The site on TsaE, a tRNA threonylcarbamoyladenosine biosynthesis protein from Betaproteobacteria, posed a mixed chemical problem. A binder had to satisfy the backbone of an exposed β-strand while accommodating both hydrophobic and charged side chains around it. All structures and effects described here came from computation, with no experimental measurement.

Target sequence: MNAPLATLAIELPDAAATDALGARFAAVLRAPLHLQLHGDLGAGKTSFIRATLRALGHTGPVRSPTYAIVEGYSLAPALRASENDSRIAFYHFDFYRFNRDEDWLDAGLRDHFADNAVCAVEWPEQAGELLPPPDLALHLDYAGDGRHARLDAFSERGRECLNALASPAAA

Starting 77-residue minibinder: SPLLEMKSEGGKIVLMAMVDENGSMIVADFDLDDEEKEKVYKQALEKVEKSEELTEKQKKRFRTMLERLLKRAEENQ

The predicted pose of the binder on its target:
Amino acid sequence: MNAPLATLAIELPDAAATDALGARFAAVLRAPLHLQLHGDLGAGKTSFIRATLRALGHTGPVRSPTYAIVEGYSLAPALRASENDSRIAFYHFDFYRFNRDEDWLDAGLRDHFADNAVCAVEWPEQAGELLPPPDLALHLDYAGDGRHARLDAFSERGRECLNALASPAAA
Amino acid sequence: SPLLEMKSEGGKIVLMAMVDENGSMIVADFDLDDEEKEKVYKQALEKVEKSEELTEKQKKRFRTMLERLLKRAEENQ
Repeated sequence: MNAPLATLAIELPDAAATDALGARFAAVLRAPLHLQLHGDLGAGKTSFIRATLRALGHTGPVRSPTYAIVEGYSLAPALRASENDSRIAFYHFDFYRFNRDEDWLDAGLRDHFADNAVCAVEWPEQAGELLPPPDLALHLDYAGDGRHARLDAFSERGRECLNALASPAAA
Repeated sequence: SPLLEMKSEGGKIVLMAMVDENGSMIVADFDLDDEEKEKVYKQALEKVEKSEELTEKQKKRFRTMLERLLKRAEENQ
């Protein structure tokens, strides 16, 4: 296991703080990016993704694609409206029910990570070595009404994201 | 500004601790391997305990965070 280039540990006092972290992530997010999310059921993985997608302009429901494996979004990042009006492809994965014996799914899986896209992956351990290395890993654990969060960066792209998140002026 | 900042001999920031506008407590480290993390986290714990600027509540929360990070760094050895 490779040591991360940077780590950001956060004590989130409540669900609103988790939502705010998702919005801050959306504000600094640049494609391509591979984010893996770790934590037990109910730890806040989908809530973080929902907050991120909402801040990127998504107005519909967001549910984890436990059966479909992947859900795609095409979003205009309002928080960076001064950029070339480029849309961001965002793929939300949930591997909770994934069966590694489905080899044809493996080929389709890789295509999403080759895109100029953000891939947010729940339950990455179920897919294991079929996934490319992440740029970032988010670990969420319960802490009463809040959460312990840890972000680890494994690439320069991930490190740049963490640096932007750690800046108090990023708001 | 961060509530705690630690730098290497070359002047690069290796650890920061802060509280954001939503009340979230944040500890970040940069470019440290696991042995360096153990050293830096232990030094940060000493700075937290000796701080005259942190409240007792902030000291308790940062201590918990740093102890968790230290334990993880030790387990990765």

The binder's third strand and following loop paired with target Leu5, Thr7, Ala9 and Glu11, flanked by the binder's second strand and second helix. Each variant was compared with its parent sequence, the best design up to then.

## Variant 1

G23S + D31G + L69F was predicted to diminish binding sharply, and no reliable complex emerged. Binder loop residue Asp31 had bonded to target Leu5 and Arg159, while helical Leu69 rested on target Ala9. Losing the salt bridge or crowding that alanine could have been responsible.

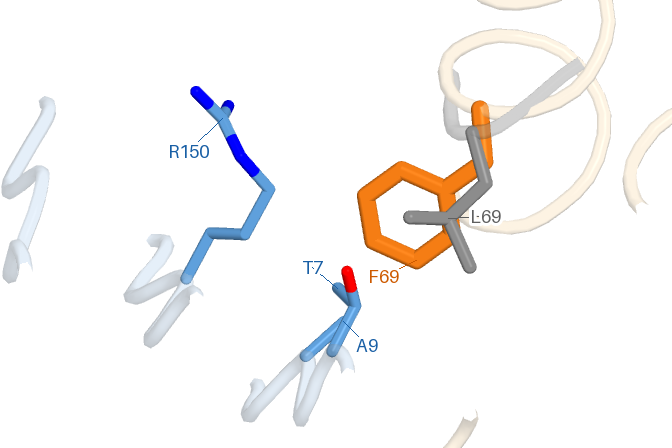
L69F overlaid on the parent's pose, with the old side chain gray, the new one orange, and target Thr7, Ala9 and Arg150 blue. In every panel, a dashed line is a polar contact in that particular model; the description keeps to bonds found in a majority of the models.

## Variant 2

M16F + D20G + R72E was predicted to bind more weakly. Glycine removed the second strand's salt bridge to target Arg24, and Phe16 only grazed target Pro168. Glu72 ended a like-charge encounter with target Arg150 but found no steady partner, so apparently offered little compensation.

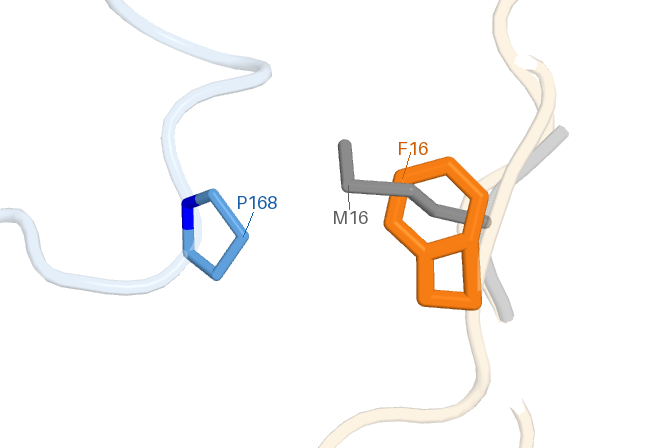
M16F near target Pro168, with the parent overlaid on the new pose.

## Variant 3

For M16Q + V27I, the predicted effect was positive, and both substitutions were carried forward. Binder Gln16 gave up methionine's faint contact with target Ala166, while Ile27 kept the backbone bond to target Ala9. These contacts did not explain the gain, though isoleucine does retain valine's strand-friendly β-branching.

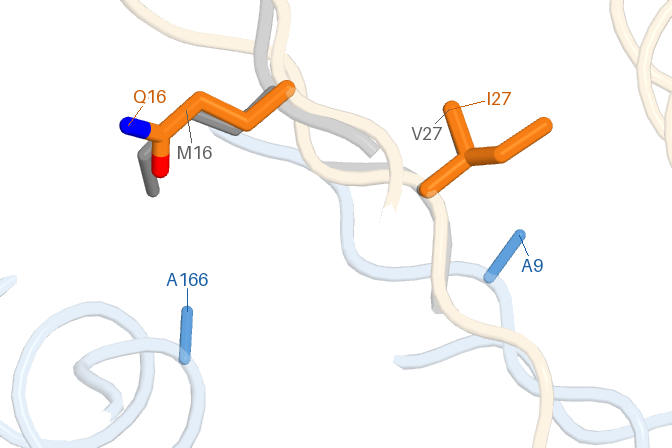
V27I + M16Q with target Ala9 and Ala166.

## Variant 4

M18W + S24L was predicted to diminish binding. Both strand positions had only brushed the target. Now Trp18 lay against target Ala166, and Leu24 against target Ile10 and Ala17, so the loss came despite added hydrophobic contact and had no obvious cause.

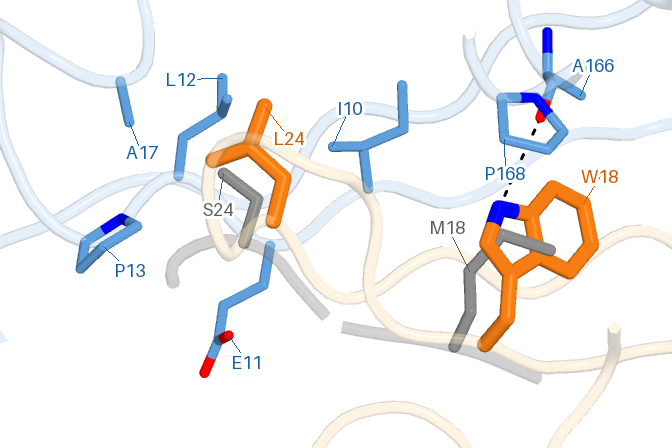
S24L + M18W with target Ile10, Ala17 and Ala166.

## Variant 5

F30L + R68F + L69W had a strongly negative predicted effect and could not be placed with confidence. Phenylalanine could not replace the salt bridge from binder Arg68 to target Asp141, and two adjacent aromatics may have overcrowded the helix face.

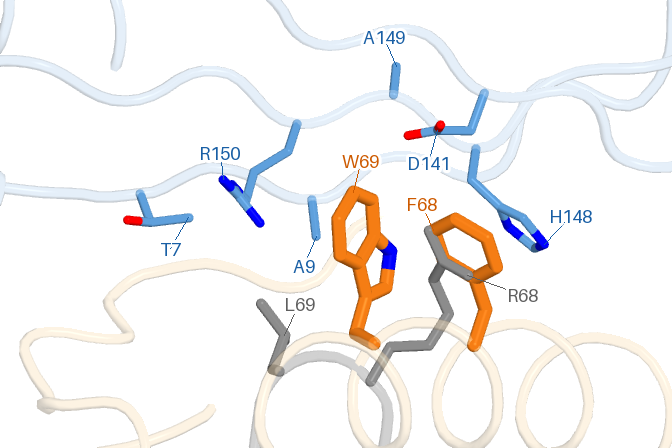
L69W + R68F with target Ala9, Asp141 and His148.

## Variant 6

D20Y + M25Q + D29I was predicted to bind far more weakly, with no dependable pose. Binder positions 25 and 29 had bonded to target Glu11 and Thr7 through their backbones, which the replacements could in principle preserve. Removing Asp20's charge opposite target Arg24 was therefore one plausible cause.

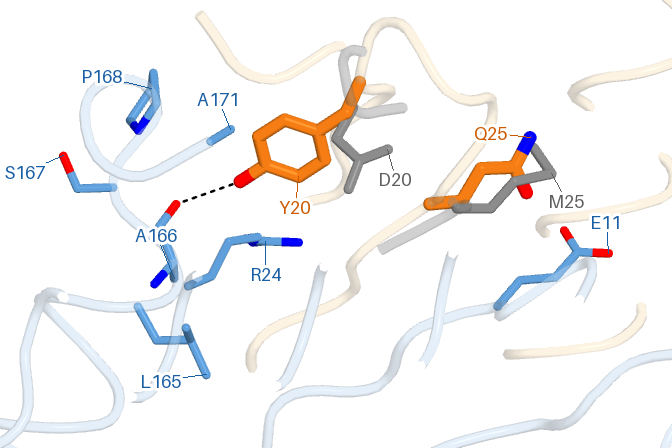
D20Y + M25Q with target Glu11 and Arg24.

## Variant 7

The predicted effect of S24Y + D29M + R68H was negative. Binder Tyr24 gained packing against target Pro13 and Ala17, as did Met29 against target Thr7. However, His68 offered target Asp141 a hydrogen bond in place of a salt bridge, a possible cost even though binder Arg72 took over that pairing.

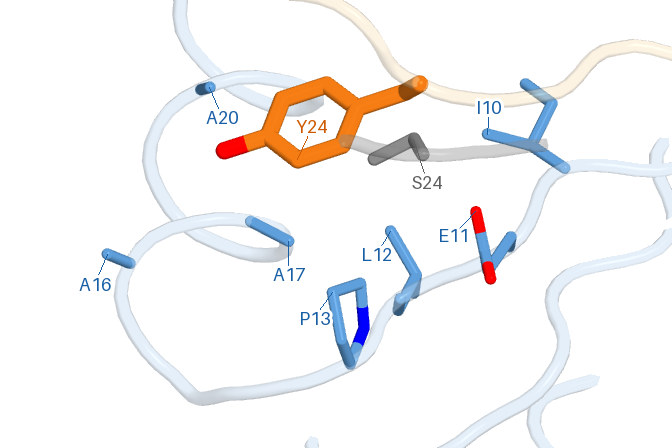
S24Y beside target Pro13 and Ala17.

## Variant 8

S24Q + D31E was predicted to diminish binding greatly. Binder Gln24 stayed as peripheral as serine. Glu31 kept the backbone bond to target Leu5 but lost the salt bridge to target Arg159, suggesting that side-chain length mattered in this loop as well as charge.

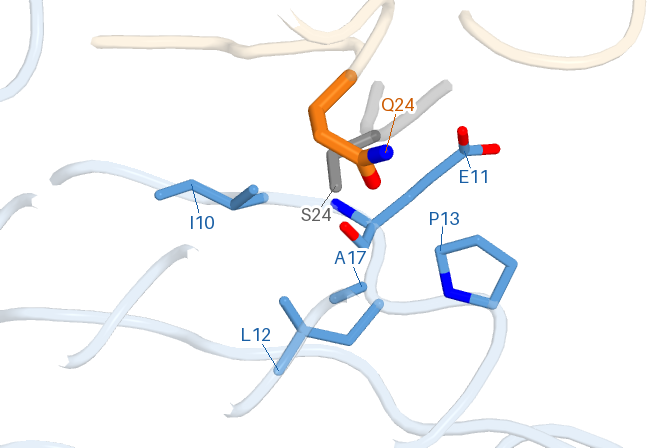
S24Q near target Ile10, Pro13 and Ala17.

## Variant 9

With N22D + M25P, much weaker binding was predicted. Binder loop residue 22 lost its light contacts with target Pro13 and Ala20. Pro25 retained a backbone bond to target Glu11, but proline lacks an amide hydrogen and probably suited the paired strand poorly.

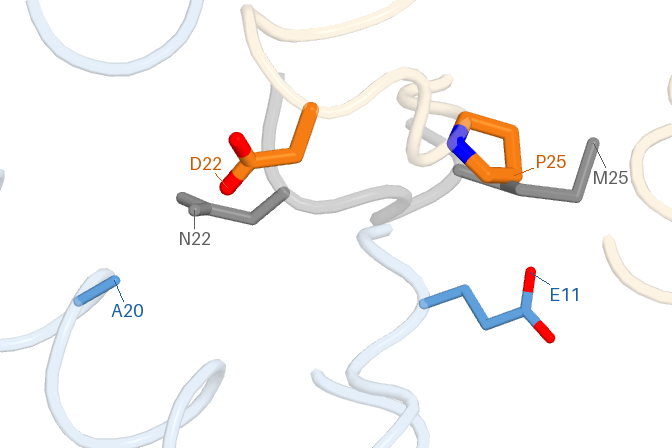
M25P + N22D with target Glu11 and Ala20.

## Variant 10

G23F + K37I + R72Q had a large negative predicted effect, leaving the binding mode uncertain. Isoleucine could not reproduce the hydrogen bond from Lys37, on the binder's first helix, to target Thr7. Phe23 may also have strained the start of the third strand, outweighing any relief of repulsion near target Arg150.

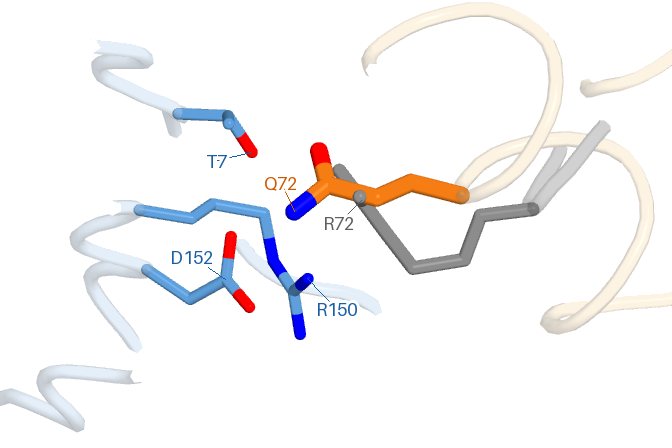
R72Q overlaid on the parent's pose, near target Thr7, Arg150 and Asp152.

## Variant 11

S24I + I26L + D29S was predicted to boost binding and became the parent sequence. Binder Ile24 packed against target Pro13, which serine had only skimmed. Leu26 still covered target Leu8 and Ile10, Ser29 kept the backbone bond to target Thr7, and Phe30 settled onto target Ala6. Extra nonpolar contact along an intact strand plausibly helped, although no substitution was isolated.

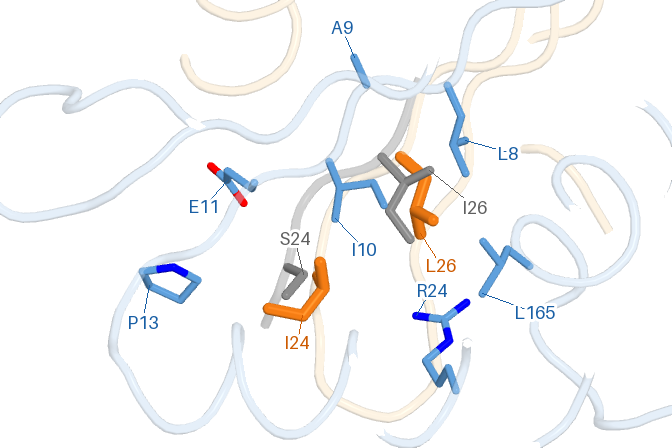
I26L + S24I with target Leu8, Ile10 and Pro13.

## Variant 12

I27R alone was predicted to diminish binding severely, and no convincing complex formed. Binder Ile27 had paired with target Ala9 midway along the strand, where a long, charged side chain was probably hard to accommodate.

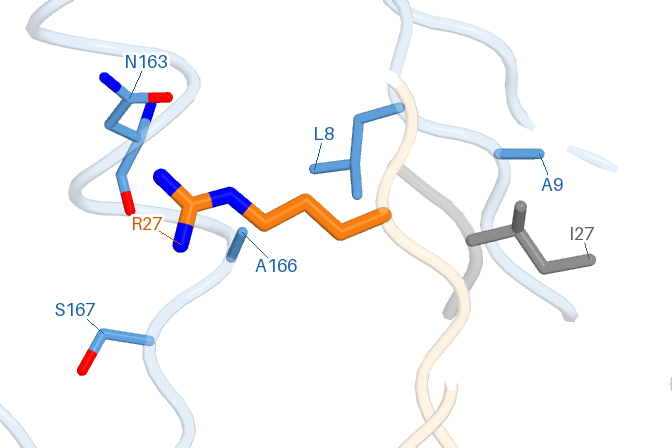
I27R overlaid on the parent's pose, near target Leu8 and Ala9.

## Variant 13

I27L + F30L + R68S was predicted to bind much more weakly. Binder Leu27 preserved strand pairing, but Leu30 scarcely reached target Ala6, and Ser68 abandoned target Asp141 and His148. Either shortened side chain could have contributed.

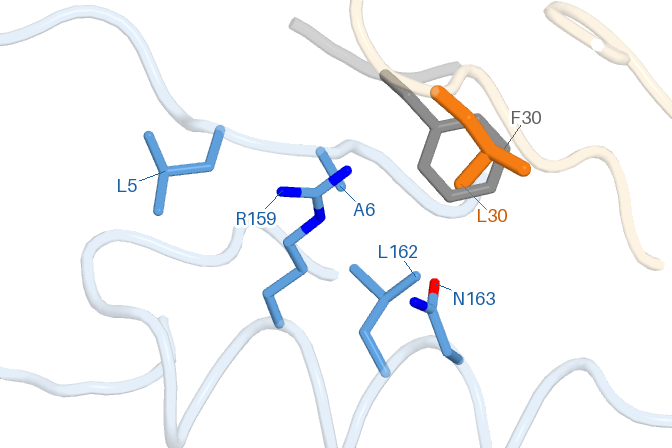
F30L near target Ala6 and Asn163.

## Variant 14

For I24E + I27L + A28L, the predicted effect was strongly negative, with no trustworthy pose. Glu24 put a charge where the binder had met nonpolar target Pro13, and Leu28 added bulk near target Thr7 and Leu8. Either might have disturbed the strand.

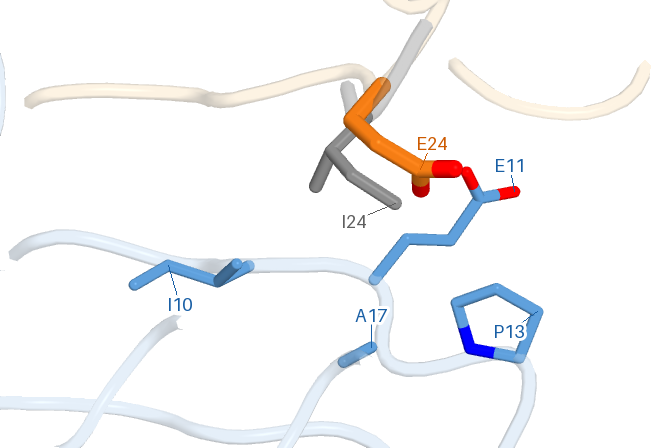
I24E overlaid on the parent's pose, near target Pro13 and Ala17.

## Variant 15

R61L was predicted to diminish binding substantially. On the binder's second helix, a salt bridge to target Glu11 gave way to leucine packing against target Pro13, and the pose changed. The charge pair had probably helped orient the binder.

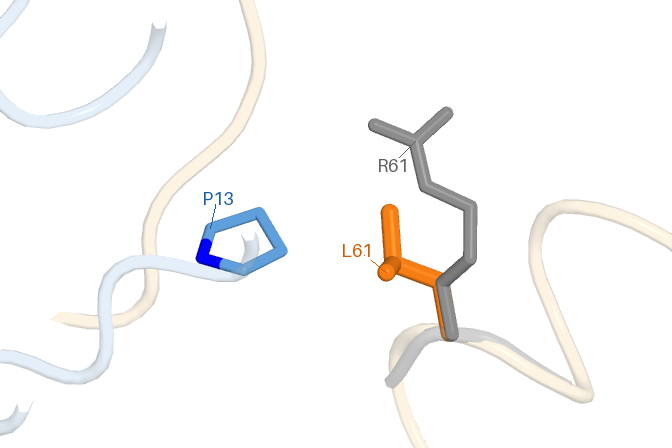
R61L near target Pro13, with the parent overlaid on the new pose.

## Variant 16

M25L was predicted to bind more tightly and was kept. Binder Leu25 maintained the backbone bond to target Glu11 and added packing against it. Nearby, Ile24 gained contact with target Leu12 and Ala20, and Asn22 with that same alanine, although Lys37 lost its bond to target Thr7. The less flexible leucine may have seated this end of the strand better.

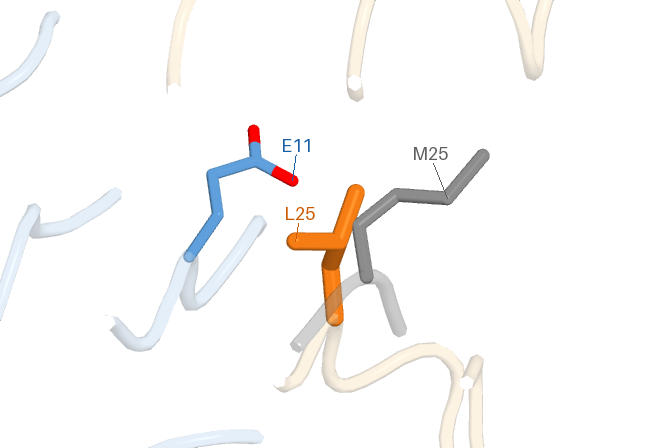
M25L beside target Glu11.

## Variant 17

L26I + I27V + R68S had a strongly negative predicted effect. Both strand positions returned to their starting residues and kept their contacts with target Leu8, Ala9 and Ile10. Binder Ser68 again lost target Asp141 and His148, making it the likeliest cause.

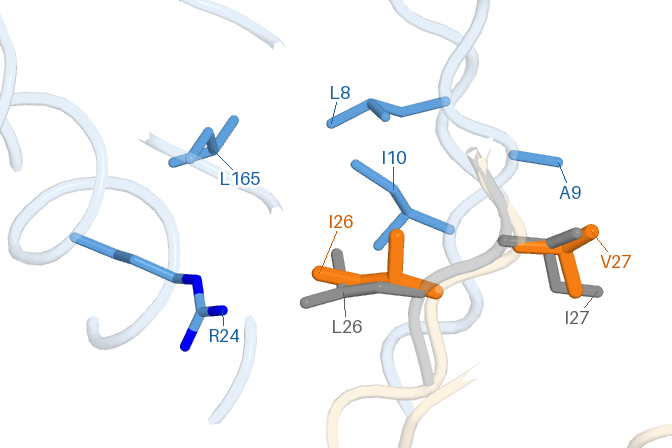
L26I + I27V with target Leu8, Ala9 and Ile10.

## Variant 18

A28E was predicted to bind far more weakly. Where the binder's alanine had made only glancing contact, glutamate pressed against target Leu8 and Leu162. Burying a carboxylate between leucines probably cost more than the packing returned.

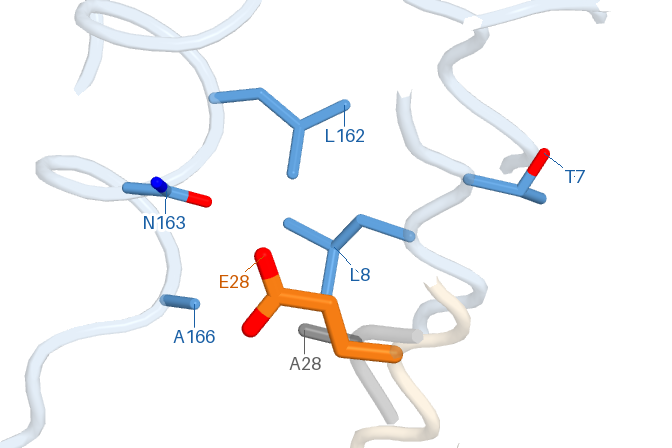
A28E beside target Leu8 and Leu162.

## What the predictions favored

Variant 16 was the best overall, combining M16Q + S24I + M25L + I26L + V27I + D29S. It had a confidently modelled interface and was predicted to bind far more tightly than the starting design.

Final sequence: SPLLEMKSEGGKIVLQAMVDENGILLIASFDLDDEEKEKVYKQALEKVEKSEELTEKQKKRFRTMLERLLKRAEENQ

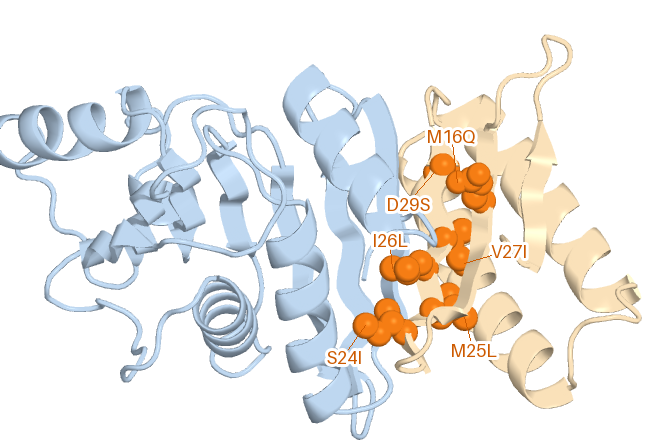
The final complex, with the target pale blue, the binder pale orange, and side chains changed from the start as orange spheres.

The predictions favored backbone pairing from binder positions 25, 27, 29 and 31 to target Glu11, Ala9, Thr7 and Leu5, respectively. The preferred strand was largely hydrophobic: aliphatic side chains at 24 through 27, small Ala28, and Phe30 against target Ala6 and Asn163. Binder Ile24 ended up against target Leu12, Ala17, Ala20 and Leu21, while helical Met65 and Leu69 covered target Ala9.

Around that core, they favored salt bridges from binder Asp20, Asp31, Arg61 and Arg68 to target Arg24, Arg159, Glu11 and Asp141, respectively, though only Arg61 was tested alone. They disfavored breaking those pairs, placing charge at 27 or 28 and, less certainly, introducing glutamate at 24, proline at 25 or aromatics at 69.